Side-chain swaps in a minibinder against RsfS

The target is the ribosomal silencing factor RsfS from Balneolaceae.

Target sequence: MSKNSSRANQQFNSVDENKTADSDKLIKVITDALIDKKAEDVTVLDVNELTTLADKLVICHAQTDVQIKAIADNVNKETKEQLGEKAWKEEGRETRRWVILDYVNVVVHIFKEELREYYALERMWNDAPSQKFEDQPNQQ

Starting binder sequence: MSEEEKAKELAEIIKMMTQFYGLAIRVALKRGQVPISYLNELIELSKENKELEKTGDLEKLEELHAKVMEHAEKVLEAKKEAAQ

Folding the sequences together gives this model.
Amino acid sequence: MSKNSSRANQQFNSVDENKTADSDKLIKVITDALIDKKAEDVTVLDVNELTTLADKLVICHAQTDVQIKAIADNVNKETKEQLGEKAWKEEGRETRRWVILDYVNVVVHIFKEELREYYALERMWNDAPSQKFEDQPNQQ
Amino acid sequence: MSEEEKAKELAEIIKMMTQFYGLAIRVALKRGQVPISYLNELIELSKENKELEKTGDLEKLEELHAKVMEHAEKVLEAKKEAAQ
């Protein structure tokens, strides 16, 4: 069910503009959950116009494997509790150096900082619209 | 880490790399920034990774990792040239 939300949006993209709200709601919950656990340099790449496989890529990093686990767990918790959404696929949980949470229309990448710097894969998306999300003091 | 554990981790990293920038290559292809051969090359590297994951051959996985890194740089160079 949730796995088809991005494809359903694309199937009706020219006719049903309201379908984009699913990825927007998911992004809000995800970025709040990332910032809540102090994920750093949270960046959302808008790839909706570029591919049919996803609407958004979310990229962030953290300093320790413990923090990476805490971030990933919180994203899973908040998306499930607030939206009833579960990642259909998760990668990298065992190594905790690069974790992927795949919600189909939104794909979340949580890097250990040195891996984000080493691979620098974000450069491949330099032509996609991007938005940075920063921790707001005591936002509710 | 044992060589077996290192091979498993490296195969997982390569898988995640090819997934991450495979999407970027498909976008670049649609925008006319890279030829389709670059996508086909990445697909072959991904197939090689799947086979090496089964064997756990660390030395070959390290070679494959280097190939994927070189391929990524080739894609970035092509995108840069297409922009200017």
């Amino acid at each position: 069910m949730s796995k088809n939300s991005s494809r359903a949006n694309q199937q009706f993209n020219s006719v049903d503009e309201n379908k984009t709200a699913d990825s927007d709601k998911l992004i809000k919950v995800i970025t709040d959950a990332l910032i809540d656990k102090k994920a750093e340099d949270v960046t959302v790449l808008d790839v909706n116009e570029l591919t049919t496989l996803a609407d958004k890529l979310v990229i962030c990093h953290a300093q320790t494997d413990v923090q990476i686990k805490a971030i990933a767990d919180n994203v899973n918790k908040e998306t499930k509790e607030q939206l009833g959404e579960k990642a259909w696929k998760e990668e990298g949980r065992e190594t905790r150096r690069w974790v992927i949470l795949d919600y189909v229309n939104v794909v979340v990448h949580i890097f250990k900082e040195e891996l984000r710097e080493y691979y620098a894969l974000e450069r491949m998306w330099n032509d996609a619209p991007s938005q940075k999300f920063e921790d707001q003091p005591n936002q509710q | 880490m044992s060589e077996e554990e290192k091979a498993k981790e490296l195969a997982e990293i390569i898988k995640m790399m090819t997934q991450f920038y495979g999407l970027a290559i498909r976008v670049a292809l649609k925008r006319g920034q890279v030829p389709i051969s670059y996508l086909n090359e990445l697909i072959e590297l991904s197939k090689e990774n799947k086979e090496l994951e089964k064997t756990g051959d660390l030395e070959k996985l390290e070679e494959l990792h280097a190939k994927v890194m070189e391929h990524a740089e080739k894609v970035l160079e092509a995108k840069k040239e297409a922009a200017q």

All structures and binding outcomes described here come from computation, and none is a measurement.

The first step swaps E to D at position 9 and V to F at position 75 of the binder. In the starting design, E9 lies against target T95 and forms a salt bridge with target R97, while V75 touches target M124. The pair is predicted to be neutral. The shorter D9 leaves T95 but keeps the salt bridge, and F75 still meets M124, so the charge pairing may matter more than the length of the acid. The starting design remains the parent, the best design so far and the one each step builds on.

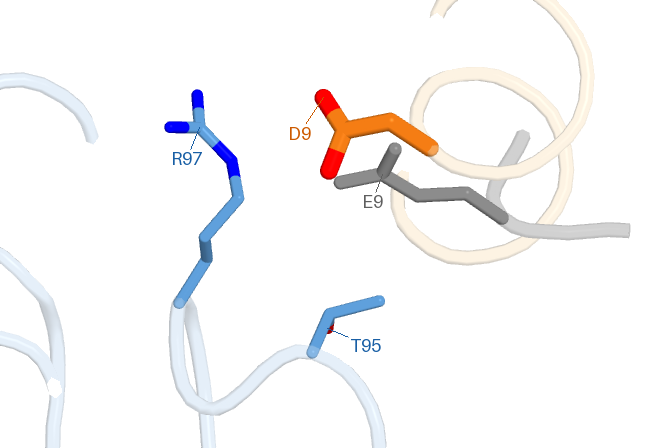
E to D at position 9 beside target T95 and R97, with the old side chain gray, the new one orange and target residues blue. Each close-up shows one of several predicted models, with close polar atoms joined by dashes; the text follows the consensus of the predictions, so the two can differ.

The second step changes F to I at position 20 and H to L at position 65. Binder F20 sits among target I59, H109, L121 and W125, and binder H65 both hydrogen-bonds to target Y119 and rests against it. The calculation disfavors the variant, and the parent stays. I20 no longer reaches I59, while L65 gives up Y119 and only grazes target Y118. Poorer filling of the hydrophobic site or the missing hydrogen bond could be responsible.

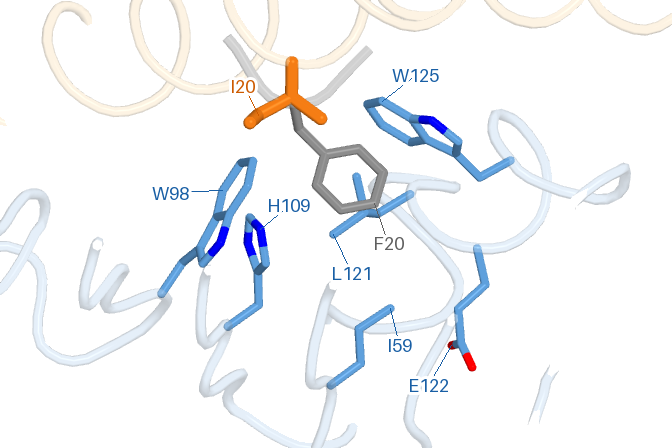
F to I at position 20, with target I59, H109, L121 and W125.

Next come E to W at position 9, replacing the partner of target R97, and Y to R at position 21, where the ring touches target M124. The result is a large predicted loss, and neither swap is kept. The binder cannot be placed reliably, so there are no new contacts to read. Plausibly, W cannot stand in for an acid, and a charged R suits M124 less well than an aromatic ring does.

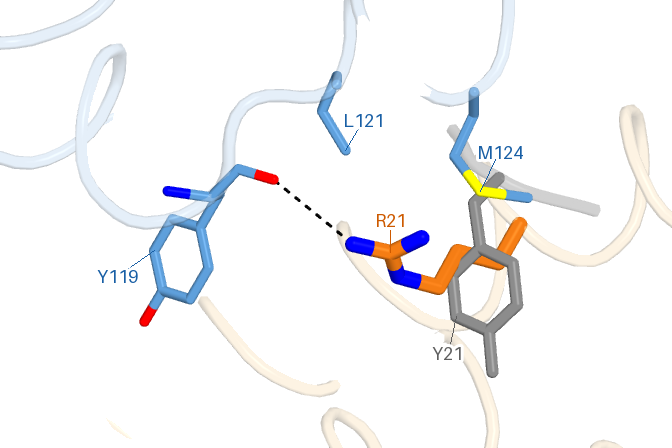
Y to R at position 21, with target Y119, L121 and M124.

The fourth step pairs E to L at position 9, again at the salt bridge, with M to K at position 17. Binder M17 nestles against target W98 and Y119. This variant is expected to be a much weaker binder and is dropped. Its placement is uncertain too, but the likely costs are losing the acid and partly burying a charge against aromatic rings.

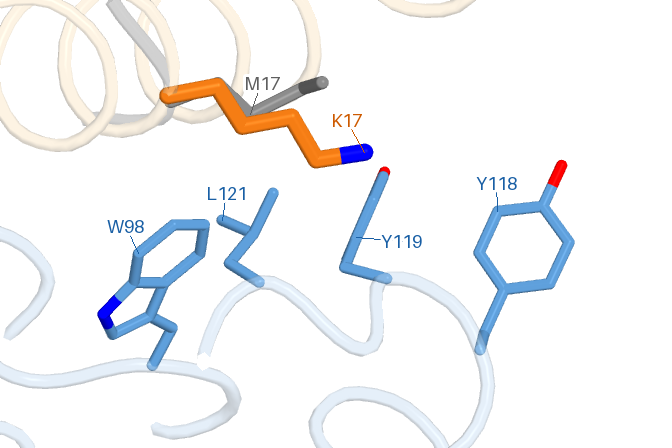
M to K at position 17, laid onto the parent's pose, with target W98, Y118, Y119 and L121.

In the fifth step, E to P at position 9 accompanies A to E at position 24. The former residue pairs with target R97, and the small A24 fits against target M124 and W125. The combination is predicted to be deleterious, leaving the parent in place. No dependable model of the complex emerges. Proline removes the charge and may disturb the first helix, while E24 would bring a carboxylate to a nonpolar patch.

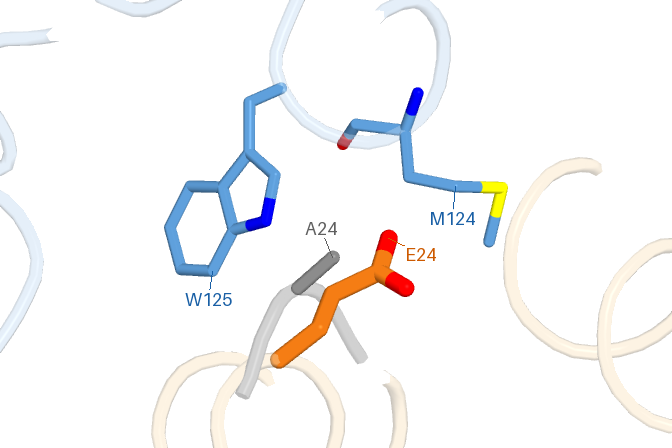
A to E at position 24, with target M124 and W125.

The sixth step makes M to V at position 16 and R to I at position 31. Binder M16 spans target E91, G92, W98 and I100, and binder R31 forms a salt bridge with target D127. The predicted effect is neutral, so the parent is retained. V16 holds on to W98 and I100, I31 has no lasting partner, and binder E12 gains a hydrogen bond to target T95. The R31 bridge appears dispensable, perhaps because binder K79 also pairs with D127.

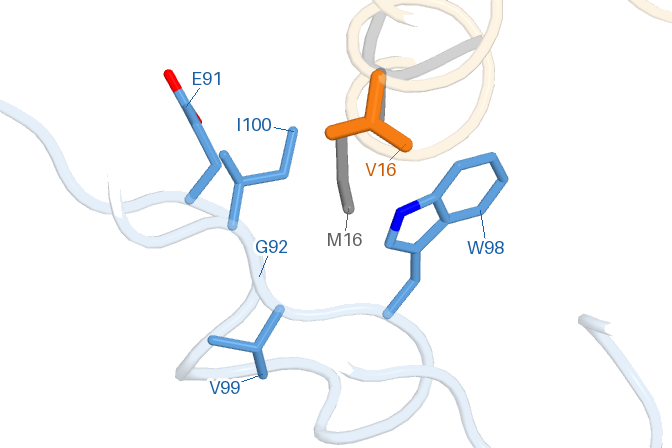
M to V at position 16, with target E91, G92, W98 and I100.

The seventh step combines E to L at position 9 with E to D at position 12. While E9 pairs with target R97, E12 hydrogen-bonds to the backbone of target G92 and lies near the like charge of target E91. The calculation strongly disfavors this pair, which is discarded. With no trustworthy binding mode, the reason can only be inferred: D12 may be too short to reach G92, but the missing acid at position 9 is a recurring suspect.

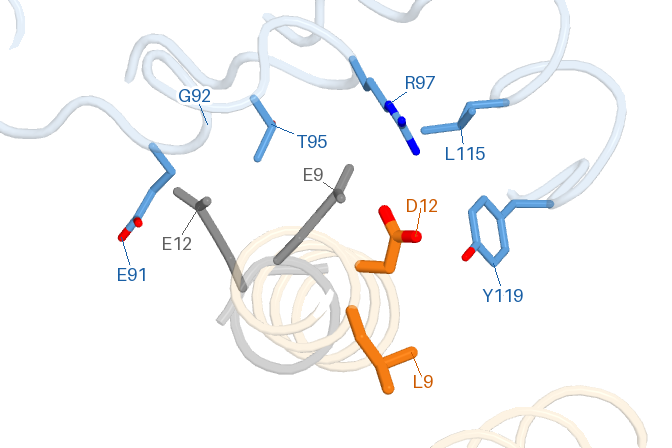
E to D at position 12 and E to L at position 9, laid onto the parent's pose, with target E91, G92, T95 and R97.

The eighth step introduces L to Q at position 23 and V to L at position 27. Binder L23 touches target T51, L53, L57 and W125, and binder V27 touches target L50, T51 and W125. A gain is predicted, and this design becomes the parent. Q23 keeps only W125, and L27 turns to target E49. Elsewhere, binder Y21 gains a hydrogen bond to the backbone of target Y119, binder R31 pairs with E49, and binder F20 trades target L121 for A120. Since the swapped residues themselves touch less, the benefit may come from a small resettling of the helix.

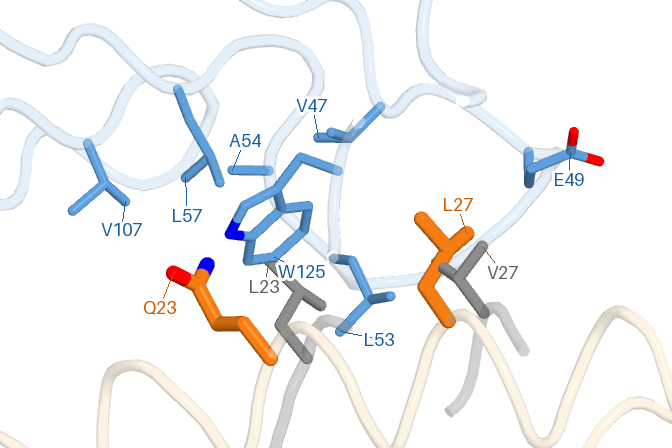
L to Q at position 23 and V to L at position 27, with target E49, L53, L57 and W125.

The ninth step tries F to Y at position 20 and H to F at position 65. In the new parent, F20 is surrounded by target I59, W98, H109, A120 and W125, and H65 still hydrogen-bonds to target Y119. The swaps are predicted to be strongly deleterious and are not carried forward. Y20 touches only target I100 and H109, F65 lies on target Y118 and Y119 without the hydrogen bond, and binder K15 loses its salt bridge to target E91. The added hydroxyl may fit the hydrophobic site poorly, though the change at position 65 could matter as much.

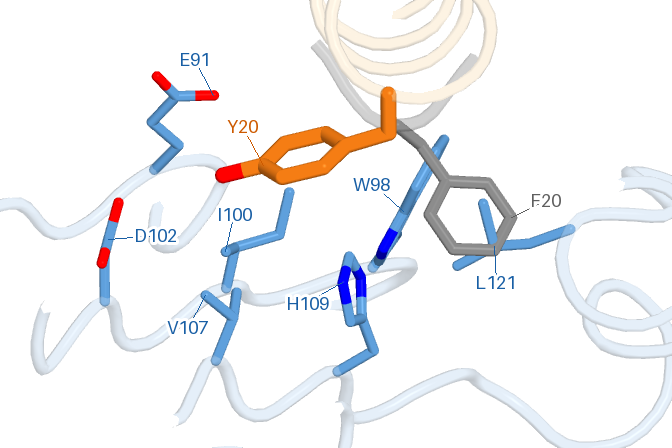
F to Y at position 20, with target W98, I100, H109 and L121.

E to R at position 9 and K to L at position 79 make up the tenth step. Binder E9 pairs with target R97, and binder K79 pairs with target D127 while touching target M124. A large loss is predicted, and the parent stands. The complex cannot be modelled with confidence. Both salt bridges become impossible, and R9 would probably repel R97.

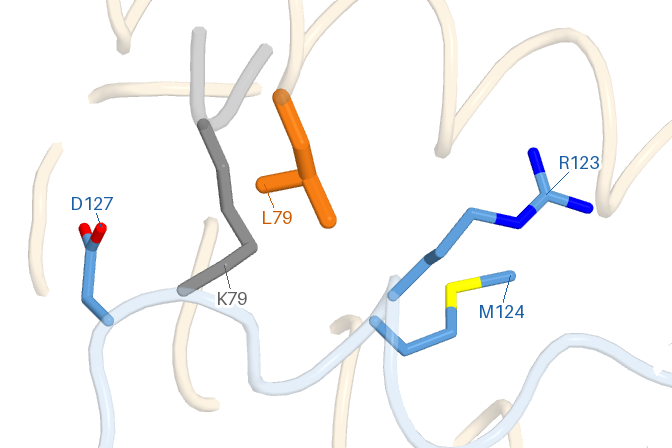
K to L at position 79, with target R123, M124 and D127.

The eleventh step, in the binder's third helix, swaps M to K at position 69 and L to E at position 76. M69 covers target Y118, Y119 and L121, and L76 lies along target R123 and M124. The variant is expected to bind far more weakly and is set aside. Again no reliable placement is found. Both swaps put charge where there was nonpolar contact, and uncovering M124 may be especially costly, although the effects cannot be separated.

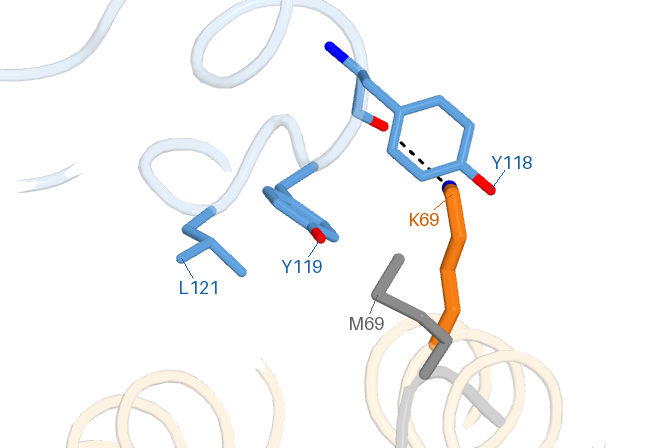
M to K at position 69, with target Y118, Y119 and L121.

The twelfth step brings M to L at position 17, which faces target W98 and Y119, and Q to D at position 23, which touches target W125. The calculation finds little difference, and the parent is unchanged. L17 keeps both aromatic partners, D23 moves to target L53, and binder F20 regains target L121 while leaving I59, W98 and A120. Position 17 seems to accept another nonpolar residue of similar size, and position 23 a second polar one.

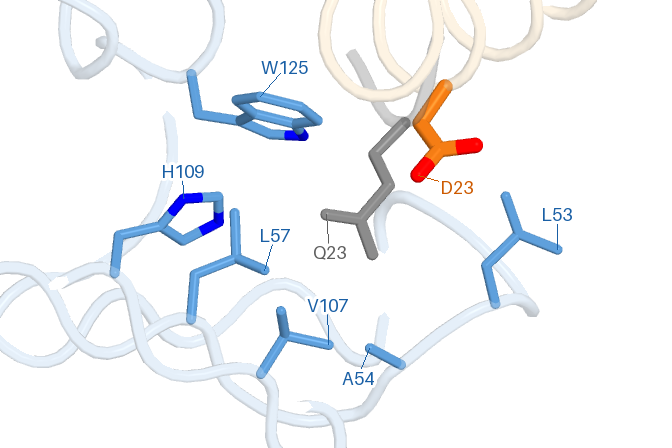
Q to D at position 23, with target L53, L57 and W125.

In the thirteenth step the swaps are I to M at position 13 and M to I at position 16. Binder I13 touches target Y119, and M16 stretches across target E91, G92, W98 and I100. This exchange is predicted to be deleterious and is not adopted. M13 turns to W98, I16 retains only E91 and I100, and the binder shifts. Binder E9, E12 and K15 lose their links to target R97, G92 and E91, respectively. Because a branched V was tolerated at position 16, the displacement seems a better explanation than branching alone.

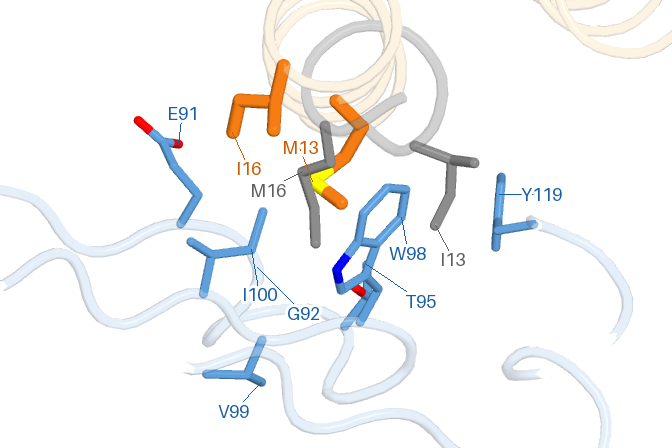
M to I at position 16 and I to M at position 13, with target E91, W98, I100 and Y119.

The fourteenth step takes M to L at position 16, on the same target patch around W98, and Y to A at position 21. In the parent, Y21 hydrogen-bonds to the backbone of target Y119 and leans on Y119 and L121. The pair is heavily disfavored by the calculation and is left behind. L16 touches only W98, and A21 only target M124. Losing the tyrosine's ring and hydroxyl is a likely cause, with the reduced reach of L16 possibly adding to it.

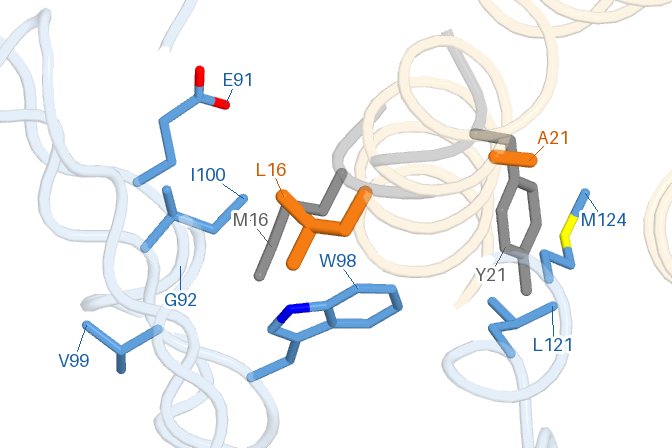
M to L at position 16 and Y to A at position 21, with target W98, I100, L121 and M124.

The fifteenth step swaps A to P at position 24, against target M124 and W125, and M to R at position 69, against target Y118, Y119 and L121. Together they are predicted to be beneficial, and both pass into a new parent. P24 keeps the partners of the alanine. R69 lies on Y118 and hydrogen-bonds to its backbone, despite the nearby positive charge of target R123. Binder Q23 gains a hydrogen bond to target T51, and binder F20 reaches target I100 and V107. The new hydrogen bonds may explain the gain, and proline, usually awkward within a helix, may adjust its fit here. The earlier K69 came with E76, so it does not show that R is uniquely suitable.

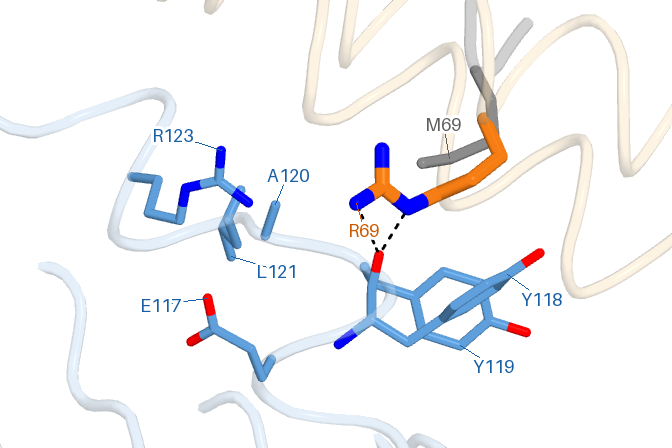
M to R at position 69, with target Y118, Y119, L121 and R123.

The sixteenth step changes E to T at position 9 and Q to V at position 23. Binder E9 contacts target T95 and R97, while Q23 now hydrogen-bonds to target T51 and touches target L53 and W125. The predicted loss is large, so the parent stays. T9 keeps T95 and V23 keeps L53 and W125, but the salt bridge and the hydrogen bond are gone. As position 23 has accommodated L, Q and D, the missing acid at position 9 is the likelier cause.

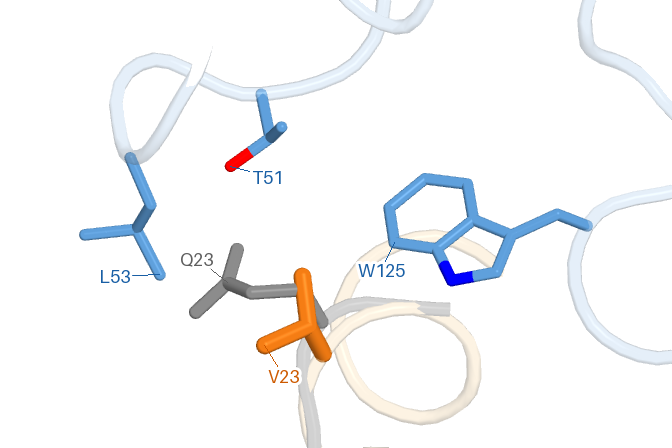
Q to V at position 23, with target T51, L53 and W125.

The seventeenth step makes P to A at position 24, facing target M124 and W125, and E to Q at position 73, where the acid forms a salt bridge with target R123. A much weaker binder is expected, and the swaps are discarded. A24 touches the same residues as proline, but Q73 finds no stable partner. Binder Q23 also loses its bond to target T51, and binder I25 leaves M124. Alanine served in earlier parents, which points toward the lost salt bridge, though proline may matter more in this background.

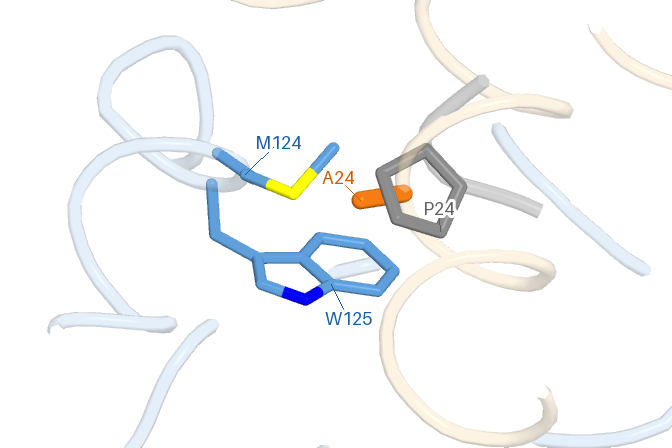
P to A at position 24, with target M124 and W125.

The eighteenth step swaps K to N at position 15, which by now only brushes target E91, and L to V at position 27, which touches target L50. The calculation favors this pair, and both are kept. N15 remains at the fringe of E91, whereas V27 touches both L50 and target W125. Binder F20 gains contact with target W98, and binder Y21 with target Y119. The smaller valine may let the helix sit more snugly, but a contribution from N15 cannot be excluded. Its return also suggests that L27 was not needed for the earlier gain.

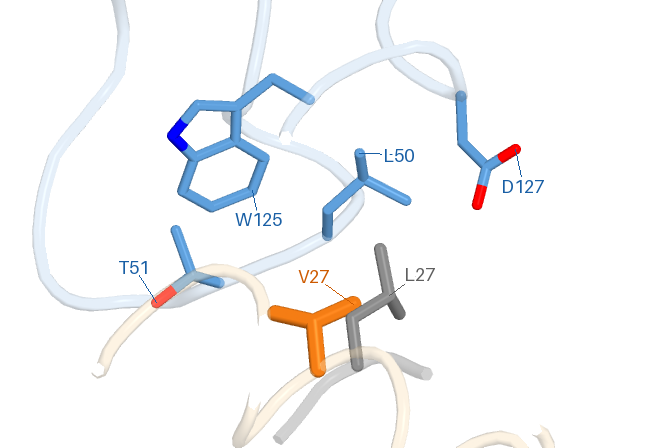
L to V at position 27, with target L50, T51 and W125.

This design is the best overall and is expected to be a much stronger binder than the start, with a confidently modelled interface. It differs from the start at N15, Q23, P24 and R69.

Final binder sequence: MSEEEKAKELAEIINMMTQFYGQPIRVALKRGQVPISYLNELIELSKENKELEKTGDLEKLEELHAKVREHAEKVLEAKKEAAQ

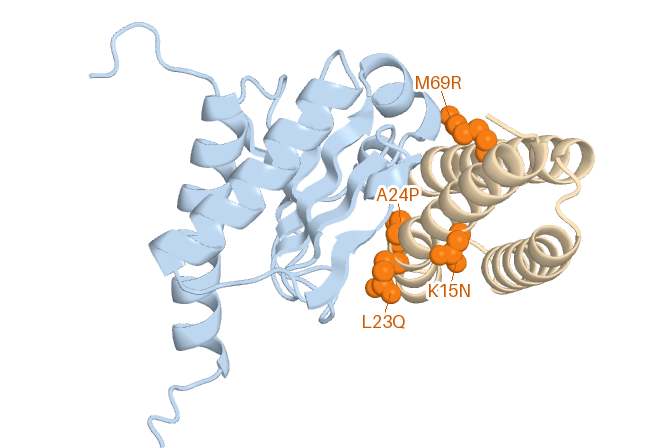
The whole final complex, with the target pale blue, the binder pale orange and side chains that differ from the start as orange spheres.

The predictions favor a binder whose first and third helices cover the target's hydrophobic surface around W98, I100, Y119, M124 and W125. At its center they favor binder F20 and Y21, the latter also bonding to the backbone of target Y119. Around these belong nonpolar side chains: I at position 13, M or perhaps V at 16, M or L at 17, a compact P at 24, V at 27 and L at 76. Position 23 can be polar, and Q appears in the best design.

Polar anchors complete the predicted interface. The clearest is an acid at binder position 9 facing target R97, since every variant without one is disfavored. The calculations also favor binder E73 against target R123, K79 against target D127, H65 bonded to target Y119, and R69 bonded to the backbone of target Y118. Binder positions 15, 31 and 75 appear more forgiving. The predictions argue against charges at binder positions 17, 21, 24 and 76, against replacing F20, Y21 or H65, and against neutralizing the acids at positions 9 and 73. Because every step makes two swaps, each of these preferences remains an inference.